# Nanobody variants against a PEP-CTERM sorting domain-containing protein

The target was a PEP-CTERM sorting domain-containing protein from Oxalobacteraceae.

Target sequence: MKKLPILLAGLTMLGSAHATVYQFDFTAKIQEMVEFSPLTFTGGAVASSTLSGSLVSVGDNITGHFSYDTETGLFSSAGGSAMYAAPAAQNSLDASIGGNSIGLSDTTYSSTNVQVANNATMLGGADGFGIANVSANAFASQMMALSFFDKSGQIFNASAMPGELDFSGFNQSSFYYTYSSTATHAMMGANGALTSITVTEVPVPVPEPETYAMLLAGLMALGWKARRR

Starting nanobody, numbered sequentially rather than by an antibody scheme: QVQLQESGGGLVQPGGSLRLSCAASGGTSSIYAMSWVRQAPGEGREWVSSIFGNSGATFYADSVKGRFTIARDNVKNTLYLLMDSLKSDDTAVYYCAKYDFSKGGKGVVHWGQGTQVTVSS

The two are predicted to dock like this:
Amino acid sequence: MKKLPILLAGLTMLGSAHATVYQFDFTAKIQEMVEFSPLTFTGGAVASSTLSGSLVSVGDNITGHFSYDTETGLFSSAGGSAMYAAPAAQNSLDASIGGNSIGLSDTTYSSTNVQVANNATMLGGADGFGIANVSANAFASQMMALSFFDKSGQIFNASAMPGELDFSGFNQSSFYYTYSSTATHAMMGANGALTSITVTEVPVPVPEPETYAMLLAGLMALGWKARRR
Amino acid sequence: QVQLQESGGGLVQPGGSLRLSCAASGGTSSIYAMSWVRQAPGEGREWVSSIFGNSGATFYADSVKGRFTIARDNVKNTLYLLMDSLKSDDTAVYYCAKYDFSKGGKGVVHWGQGTQVTVSS
């Protein structure tokens, strides 16, 4: 009688249909800004910039939201640090500065990556959690990122994707925003200090079966191109 | 005071690889950028690649995109340039530069001494 293998296959498929996505809201404040032109070797600290198409100023409030999917695939690992970016990633990071959304429109590339560090050698043995969106369109490329560190190395015991994080254990945190013009390569960089982070409960998305097939094929193609860059 | 010292240059065949290093020492601001810049004989300086030291955001000139990788080791305070698929027109002295952004003022650029890369059969 072969009923047990069929039952296990059915339970396995039902069990594998759910994903765990964790979401957080955050606030931060811009503390430092620079403009920089690598082609002319010029730059300096600035109080504000319009390079990104909106005014961004020191002292501006940042509000944002990020999510990570614990089933995001391992992209690379070395020295106690691992990056999770592919395939079928459901990670996101969005922010507004001074009330203006900083996401690029009509992107030719967008990827939200998670990095987990456990006693990482490149961090002097620290533990870390980072999430970054890297995106580009015809006119610009940009990155926005959150980084959390514990210099004592006592948050994690592996560099695997974590479950729901308790951010109170980290002793350093930062927000970063970088924008570059593709035409001139002029750049703006901004560092922010986090002022709050709170958990957001969100139901697990369950798209239609055909949606899974199209999404998986599309993400694999995009992931393949991103890895080659 | 910031000091920069490049190493890892040499002679390599076309299609070969090299890793350049730039050891940095001295104080810096909480926001800065580091760059690789090259200069071939009789030419002006050409920007190769940049990295923001805090965020790790990277940028590349079109001529090296897909072939070169910039990276930084925060513990060793060392900048790297991993160069793959080298061509004869990559032959140059490669300089490390650090852009130290001071509050309320103009940024200061610090340069290393350079390391020679020669791509020749």
């Amino acid at each position: 009688m072969k009923k047990l293998p069929i039952l296990l296959a059915g339970l396995t498929m039902l069990g594998s249909a759910h994903a765990t996505v964790y979401q957080f809201d955050f606030t931060a404040k811009i503390q430092e800004m620079v403009e920089f032109s690598p082609l002319t070797f010029t730059g300096g600290a600035v109080a504000s910039s319009t390079l990104s198409g909106s005014l961004v100023s020191v002292g501006d409030n940042i509000t944002g939201h990020f999510s990570y999917d614990t089933e995001t695939g391992l992209f690379s690992s070395a020295g106690g640090s691992a990056m999770y970016a592919a395939p079928a990633a459901q990670n996101s990071l969005d922010a507004s500065i001074g009330g203006n959304s900083i996401g690029l429109s009509d992107t030719t590339y967008s990827s939200t990556n998670v990095q987990v560090a456990n006693n990482a050698t490149m961090l002097g043995g620290a533990d870390g959690f980072g999430i970054a969106n890297v995106s580009a369109n015809a006119f610009a490329s940009q990155m926005m990122a959150l980084s959390f560190f514990d210099k004592s190395g006592q948050i994690f015991n592996a560099s695997a994707m974590p479950g729901e994080l308790d951010f109170s254990g980290f002793n350093q945190s930062s927000f970063y925003y970088t924008y570059s013009s593709t035409a001139t390569h002029a750049m703006m960089g901004a560092n922010g200090a986090l002022t709050s982070i709170t958990v957001t409960e969100v139901p697990v998305p369950v798209p239609e079966p055909e949606t899974y097939a199209m999404l998986l094929a599309g993400l694999m193609a995009l992931g393949w191109k991103a890895r080659r860059r | 005071q910031v000091q920069l010292q490049e190493s890892g240059g040499g002679l390599v065949q076309p299609g070969g690889s090299l890793r350049l290093s730039c050891a940095a020492s001295g104080g810096t601001s909480s926001i800065y950028a580091m760059s690789w810049v090259r200069q071939a004989p009789g030419e002006g300086r050409e920007w190769v690649s940049s990295i923001f030291g805090n965020s790790g955001a990277t940028f590349y000139a079109d001529s090296v995109k897909g072939r070169f990788t910039i990276a930084r080791d925060n513990v060793k305070n060392t900048l790297y340039l991993l160069m793959d698929s080298l061509k004869s027109d990559d032959t140059a002295v490669y300089y490390c530069a650090k852009y130290d952004f001071s509050k309320g003022g103009k940024g200061v650029v610090h340069w290393g001494q350079g390391t020679q890369v020669t791509v020749s059969s």

All structures and effects on binding described here were predicted by computation, and none was measured.

## Phe59Leu

Phe59Leu ranked lower than the starting design. In the binder's CDR2, Phe59 had rested against target Thr178, Ser180 and Met187, and leucine no longer reached Thr178. The pose shifted, with binder Trp47 losing target Met187 and binder Phe52 gaining target Met188. The broader aromatic ring probably covered this strand surface better.

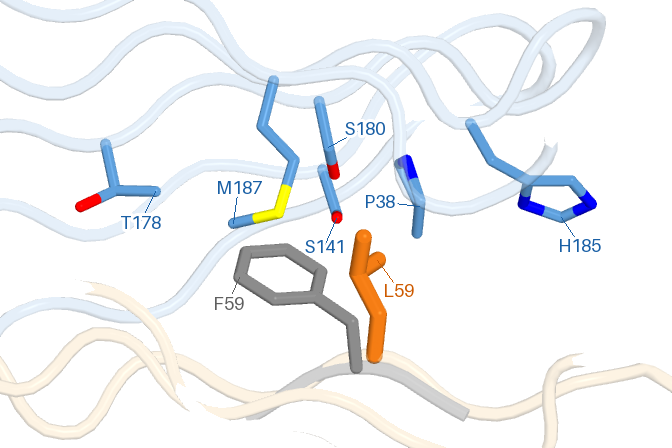
Phe59Leu, with the old side chain in gray, the new one in orange and target residues, including Thr178, Ser180 and Met187, in blue. Throughout, dashed lines are the polar contacts of just the one model drawn; the description keeps to bonds found in a majority of the models.

## Phe101Tyr

The CDR3 mutation Phe101Tyr was expected to hurt. Both rings lay against target Val34, Phe36, Gly43 and Gly44, so the contacts did not explain the difference. One possibility was that the added hydroxyl gave up water without finding a partner in this largely nonpolar patch.

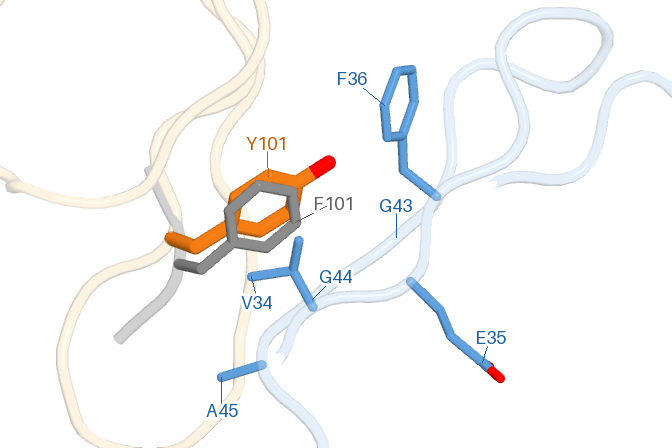
Phe101Tyr beside target Val34, Phe36, Gly43 and Gly44.

## Phe52Gln

With Phe52Gln, the design ranked far lower. The CDR2 phenylalanine had covered target Thr178, Met187 and Gly189, whereas the variant could not be placed reliably on the target. A glycine in a strand leaves room for a flat ring to lie close to the backbone, and a flexible, polar glutamine was probably a poor substitute.

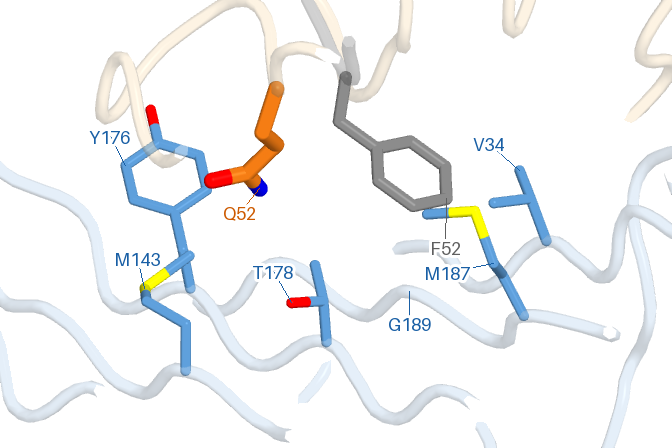
Phe52Gln with target Thr178, Met187 and Gly189.

## Tyr99Val

Tyr99Val, in CDR3, was expected to hurt considerably. Tyrosine had sat against the rings of target Phe36 and Phe41. The valine variant gave no dependable model of the complex, so its contacts could not be compared. In this version of the binder, the shorter side chain may have left those rings poorly supported.

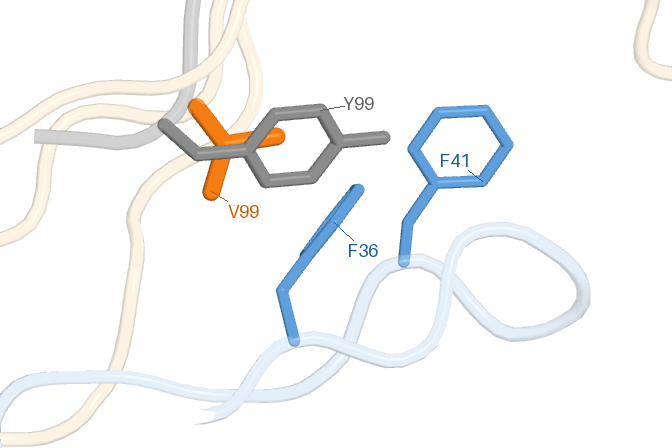
Tyr99Val next to target Phe36 and Phe41.

## Val109Leu

The Val109Leu variant ranked lower than the start. Valine at this CDR3 position had only grazed target Phe41, and leucine made fuller contact. The pose moved, however: binder Tyr99 gained a hydrogen bond to the backbone of target Gly43, while binder Arg45 lost target Phe41 and binder Phe101 lost target Gly43. The extra bulk seemed to improve local packing at its neighbors' expense.

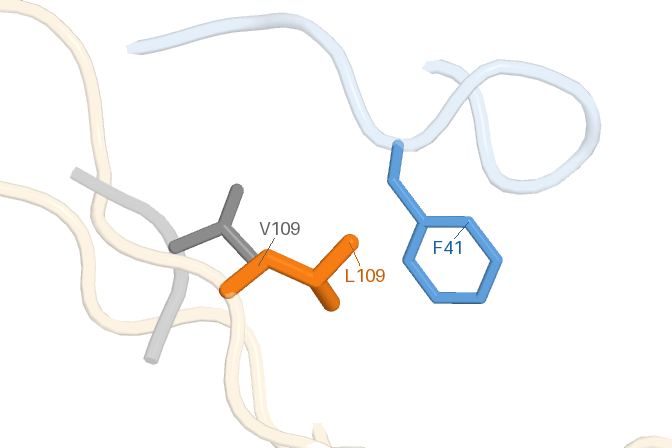
Val109Leu and target Phe41.

## Phe52Asn

Phe52Asn ranked far lower than the starting design. It removed the CDR2 ring that had lain over target Thr178, Met187 and Gly189, and no trustworthy pose emerged. Asparagine and glutamine differ in length but fared alike, suggesting that the trouble lay in exchanging a hydrophobic ring for a polar amide.

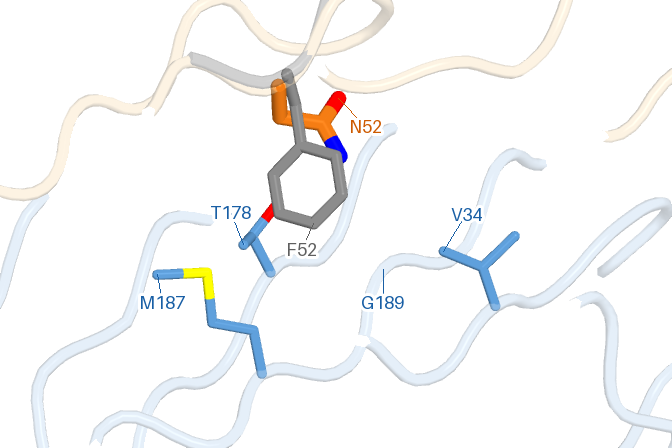
Phe52Asn, with the variant laid onto the earlier design's pose, near target Thr178, Met187 and Gly189.

## Ala57Val

Ala57Val was expected to hurt badly. The methyl group of this CDR2 alanine had fitted against target Met143 and Thr178, and with valine the binder's placement became uncertain. Both residues are nonpolar, so shape was the likelier cause: valine branches next to the backbone and may not have fitted the space.

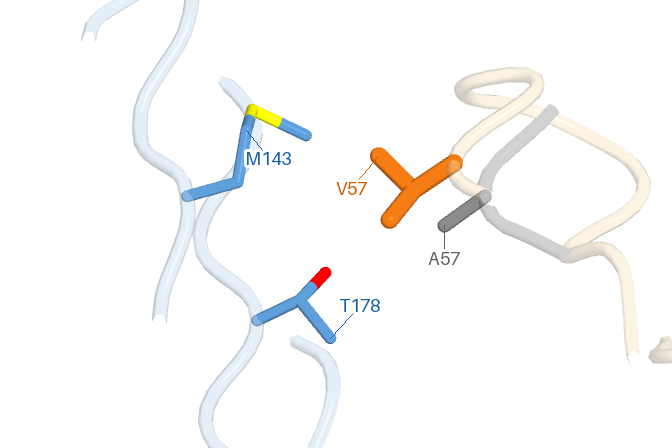
Ala57Val beside target Met143 and Thr178.

## Ser50Arg

Ser50Arg lowered the ranking. The small CDR2 serine had contacted target Met187, whereas arginine formed a hydrogen bond to target Ser180 in a different pose. The long, charged side chain probably could not be housed in the original arrangement, and the new bond apparently did not compensate.

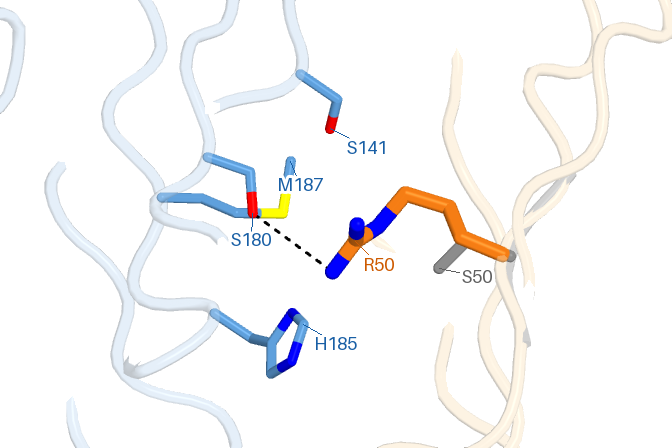
Ser50Arg, with the old binder laid onto the new pose, near target Ser180, His185 and Met187.

## Ser55Trp

The variant carrying Ser55Trp ranked much lower. In CDR2, Ser55 had leaned on target Tyr176. Tryptophan can in principle stack with tyrosine, but this variant yielded no reliable complex. Its large indole may have crowded a part of the loop that already lay close to the target.

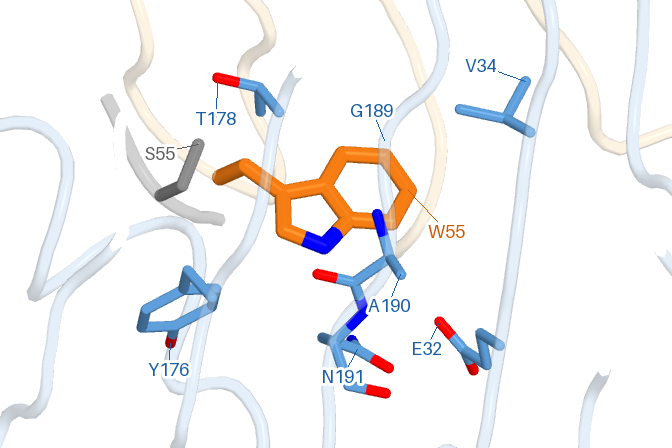
Ser55Trp among target residues including Tyr176, Thr178 and Asn191.

## Tyr99Arg

Tyr99Arg was expected to hurt severely, leaving the start as the best design so far. Tyrosine's contacts with target Phe36 and Phe41 gave way to an unresolved binding arrangement. Arginine can interact favorably with aromatic rings, but burying its charge between CDR3 and this hydrophobic patch was probably too costly.

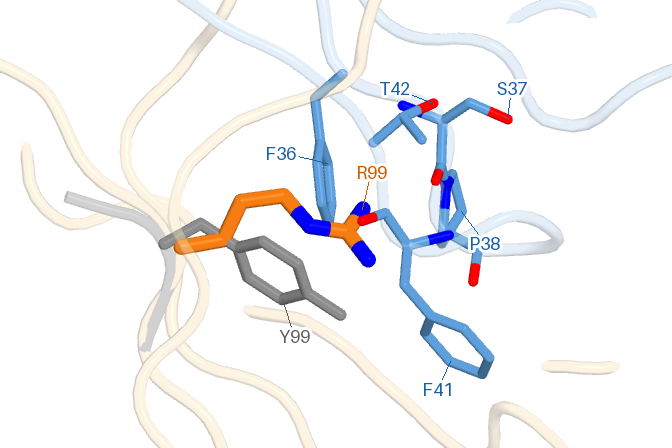
Tyr99Arg, with the variant laid onto the earlier design's pose, near target Phe36, Pro38 and Phe41.

## Ser102Pro

Ser102Pro ranked higher and became the best design so far. Serine and proline each only brushed target Ala45, so direct contacts did not account for the gain. Proline restricts the backbone, and it may have steadied CDR3 in a useful shape next to binder Phe101. Later variants all carried Pro102.

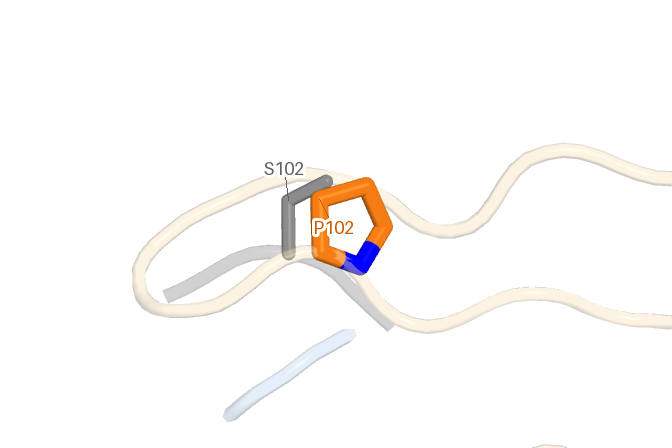
Ser102Pro, with no target residue near enough to be drawn.

## Phe52Tyr

Against the new best design so far, Phe52Tyr ranked far lower. Tyrosine kept this CDR2 position's contacts with target Thr178 and Met187 but lost Gly189. The hydroxyl may have kept the ring from settling against the strand. Together with the amide variants, this suggested a need for a ring without a polar group.

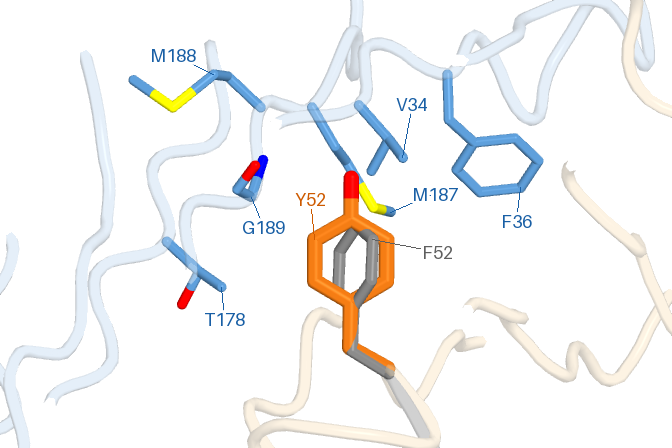
Phe52Tyr, with the old binder laid onto the new pose, near target Thr178, Met187 and Gly189.

## Ser50Arg with Pro102 present

Made in the Pro102 design, Ser50Arg was expected to hurt greatly. Here serine had only light contact with target Phe36, Pro38 and Met187. Arginine again hydrogen-bonded to target Ser180, and again the pose changed. Sparse contact at a small residue apparently did not mean there was room for a large, charged one.

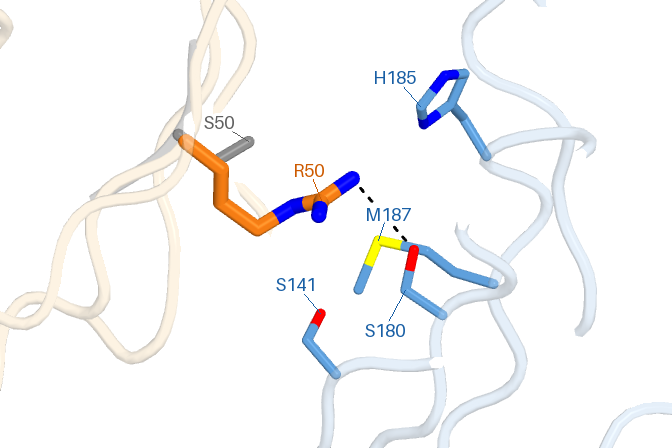
Ser50Arg, with the old binder laid onto the new pose, beside target Ser141, Ser180, His185 and Met187.

## Ala33Ile

Ala33Ile was expected to help, and it joined Pro102 in the best design so far. At this CDR1 position, both alanine and isoleucine contacted target Phe36. The partner was unchanged, but the larger hydrocarbon side chain plausibly covered more of the ring and filled space that alanine had left open.

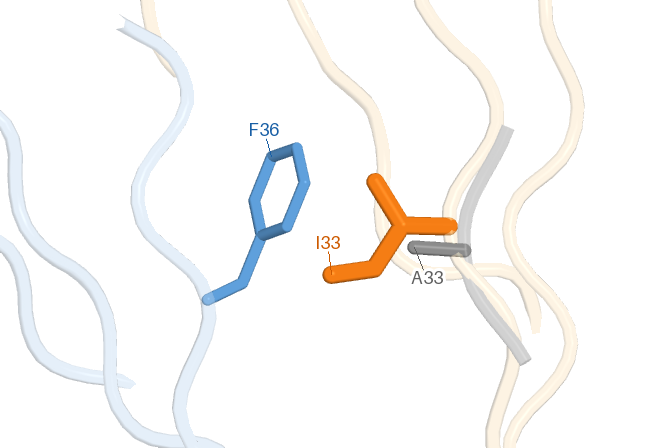
Ala33Ile next to target Phe36.

## Asn54Ser

Asn54Ser left the ranking essentially unchanged and was not kept. The CDR2 asparagine had rested on target Tyr176 and formed a hydrogen bond to target Asn191, while serine retained only the Tyr176 contact. That bond therefore seemed to add little, perhaps because water could satisfy the same groups about as well.

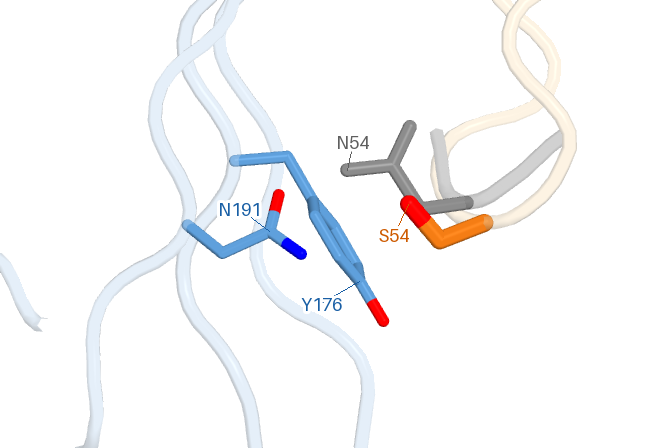
Asn54Ser with target Tyr176 and Asn191.

## Tyr99Thr

Tyr99Thr ranked higher and was carried forward with Ile33 and Pro102. Threonine kept this CDR3 position's contact with target Phe36 and gave up Phe41, but binder Ser35, Trp47 and Ala97 all gained contact with that ring. Removing the bulky tyrosine apparently let target Phe41 settle further into the binder's surface.

Size alone could not explain this, since the similarly shaped valine had ranked far lower. Threonine's hydroxyl may have mattered, or Ile33 and Pro102, both absent from the valine variant, may have made a small residue acceptable. No variant separated these possibilities.

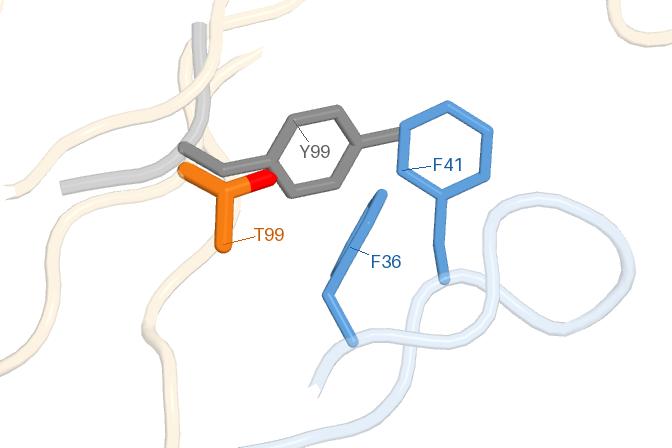
Tyr99Thr beside target Phe36 and Phe41.

## Phe59Gln

Phe59Gln ranked lower than the best design so far. Glutamine kept target Met187 but traded the ring's contacts with target Thr178 and Ser180 for packing against His185 and hydrogen bonds to His185 and the Ser181 backbone. As the pose shifted, binder Trp47 lost target Met187 and binder Asp73 lost target Met122. As with leucine, the result suggested that this CDR2 ring helped seat the binder, a role the new hydrogen bonds did not replace.

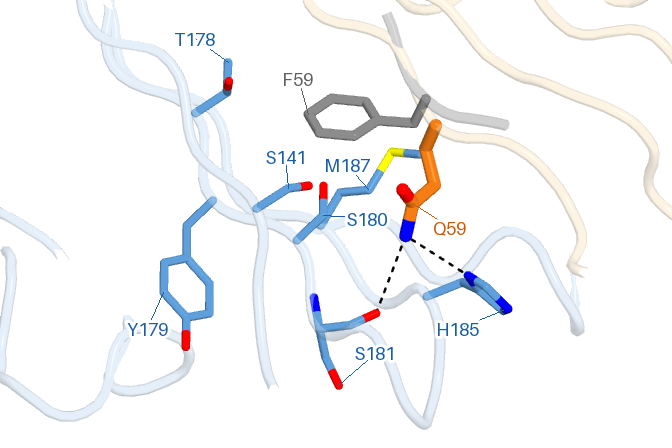
Phe59Gln with target Thr178, Ser180, Ser181, His185 and Met187.

## Ala33Ile/Tyr99Thr/Ser102Pro

The best design overall carried Ala33Ile/Tyr99Thr/Ser102Pro. It ranked far higher than the start, and its interface was predicted with confidence.

Final sequence: QVQLQESGGGLVQPGGSLRLSCAASGGTSSIYIMSWVRQAPGEGREWVSSIFGNSGATFYADSVKGRFTIARDNVKNTLYLLMDSLKSDDTAVYYCAKTDFPKGGKGVVHWGQGTQVTVSS

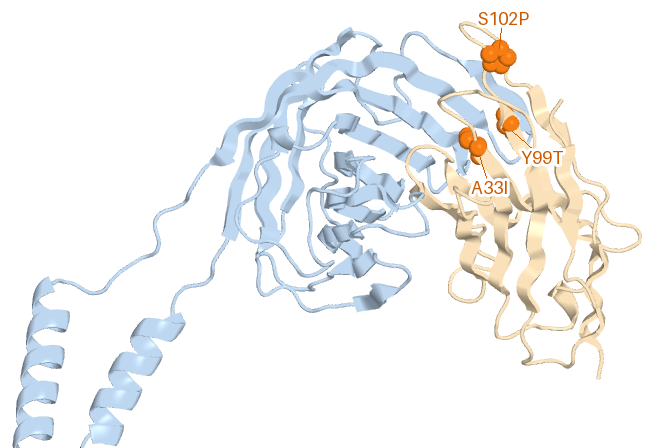
The whole final complex, with the target in pale blue, the binder in pale orange and the Ala33Ile/Tyr99Thr/Ser102Pro side chains as orange spheres.

The predictions favored a binder that closely surrounded target Phe36 and Phe41. Binder Ile33, Thr99 and Phe101 met Phe36, while binder Ser35, Val37, Trp47, Ala97, Val109 and Trp111 gathered around Phe41. Isoleucine was preferred to alanine at binder position 33, and phenylalanine to tyrosine at 101. Threonine was preferred at 99, at least alongside Ile33 and Pro102, and the proline probably acted through loop shape. Further along CDR3, Gly105 and Gly107 formed backbone hydrogen bonds with target Ala45 and Gly43, respectively.

Over the target strands bearing Thr178 and Met187, the predictions favored phenylalanine at binder positions 52 and 59, with small residues at 50, 55 and 57. Position 54 accepted either asparagine or serine. The binder changes to avoid were polar groups at 52, a non-aromatic residue at 59, arginine at 50 or 99, valine at 99 in the starting background, and added bulk at 55, 57 or 109. New hydrogen bonds were not predicted to pay off when they came with a disturbed pose.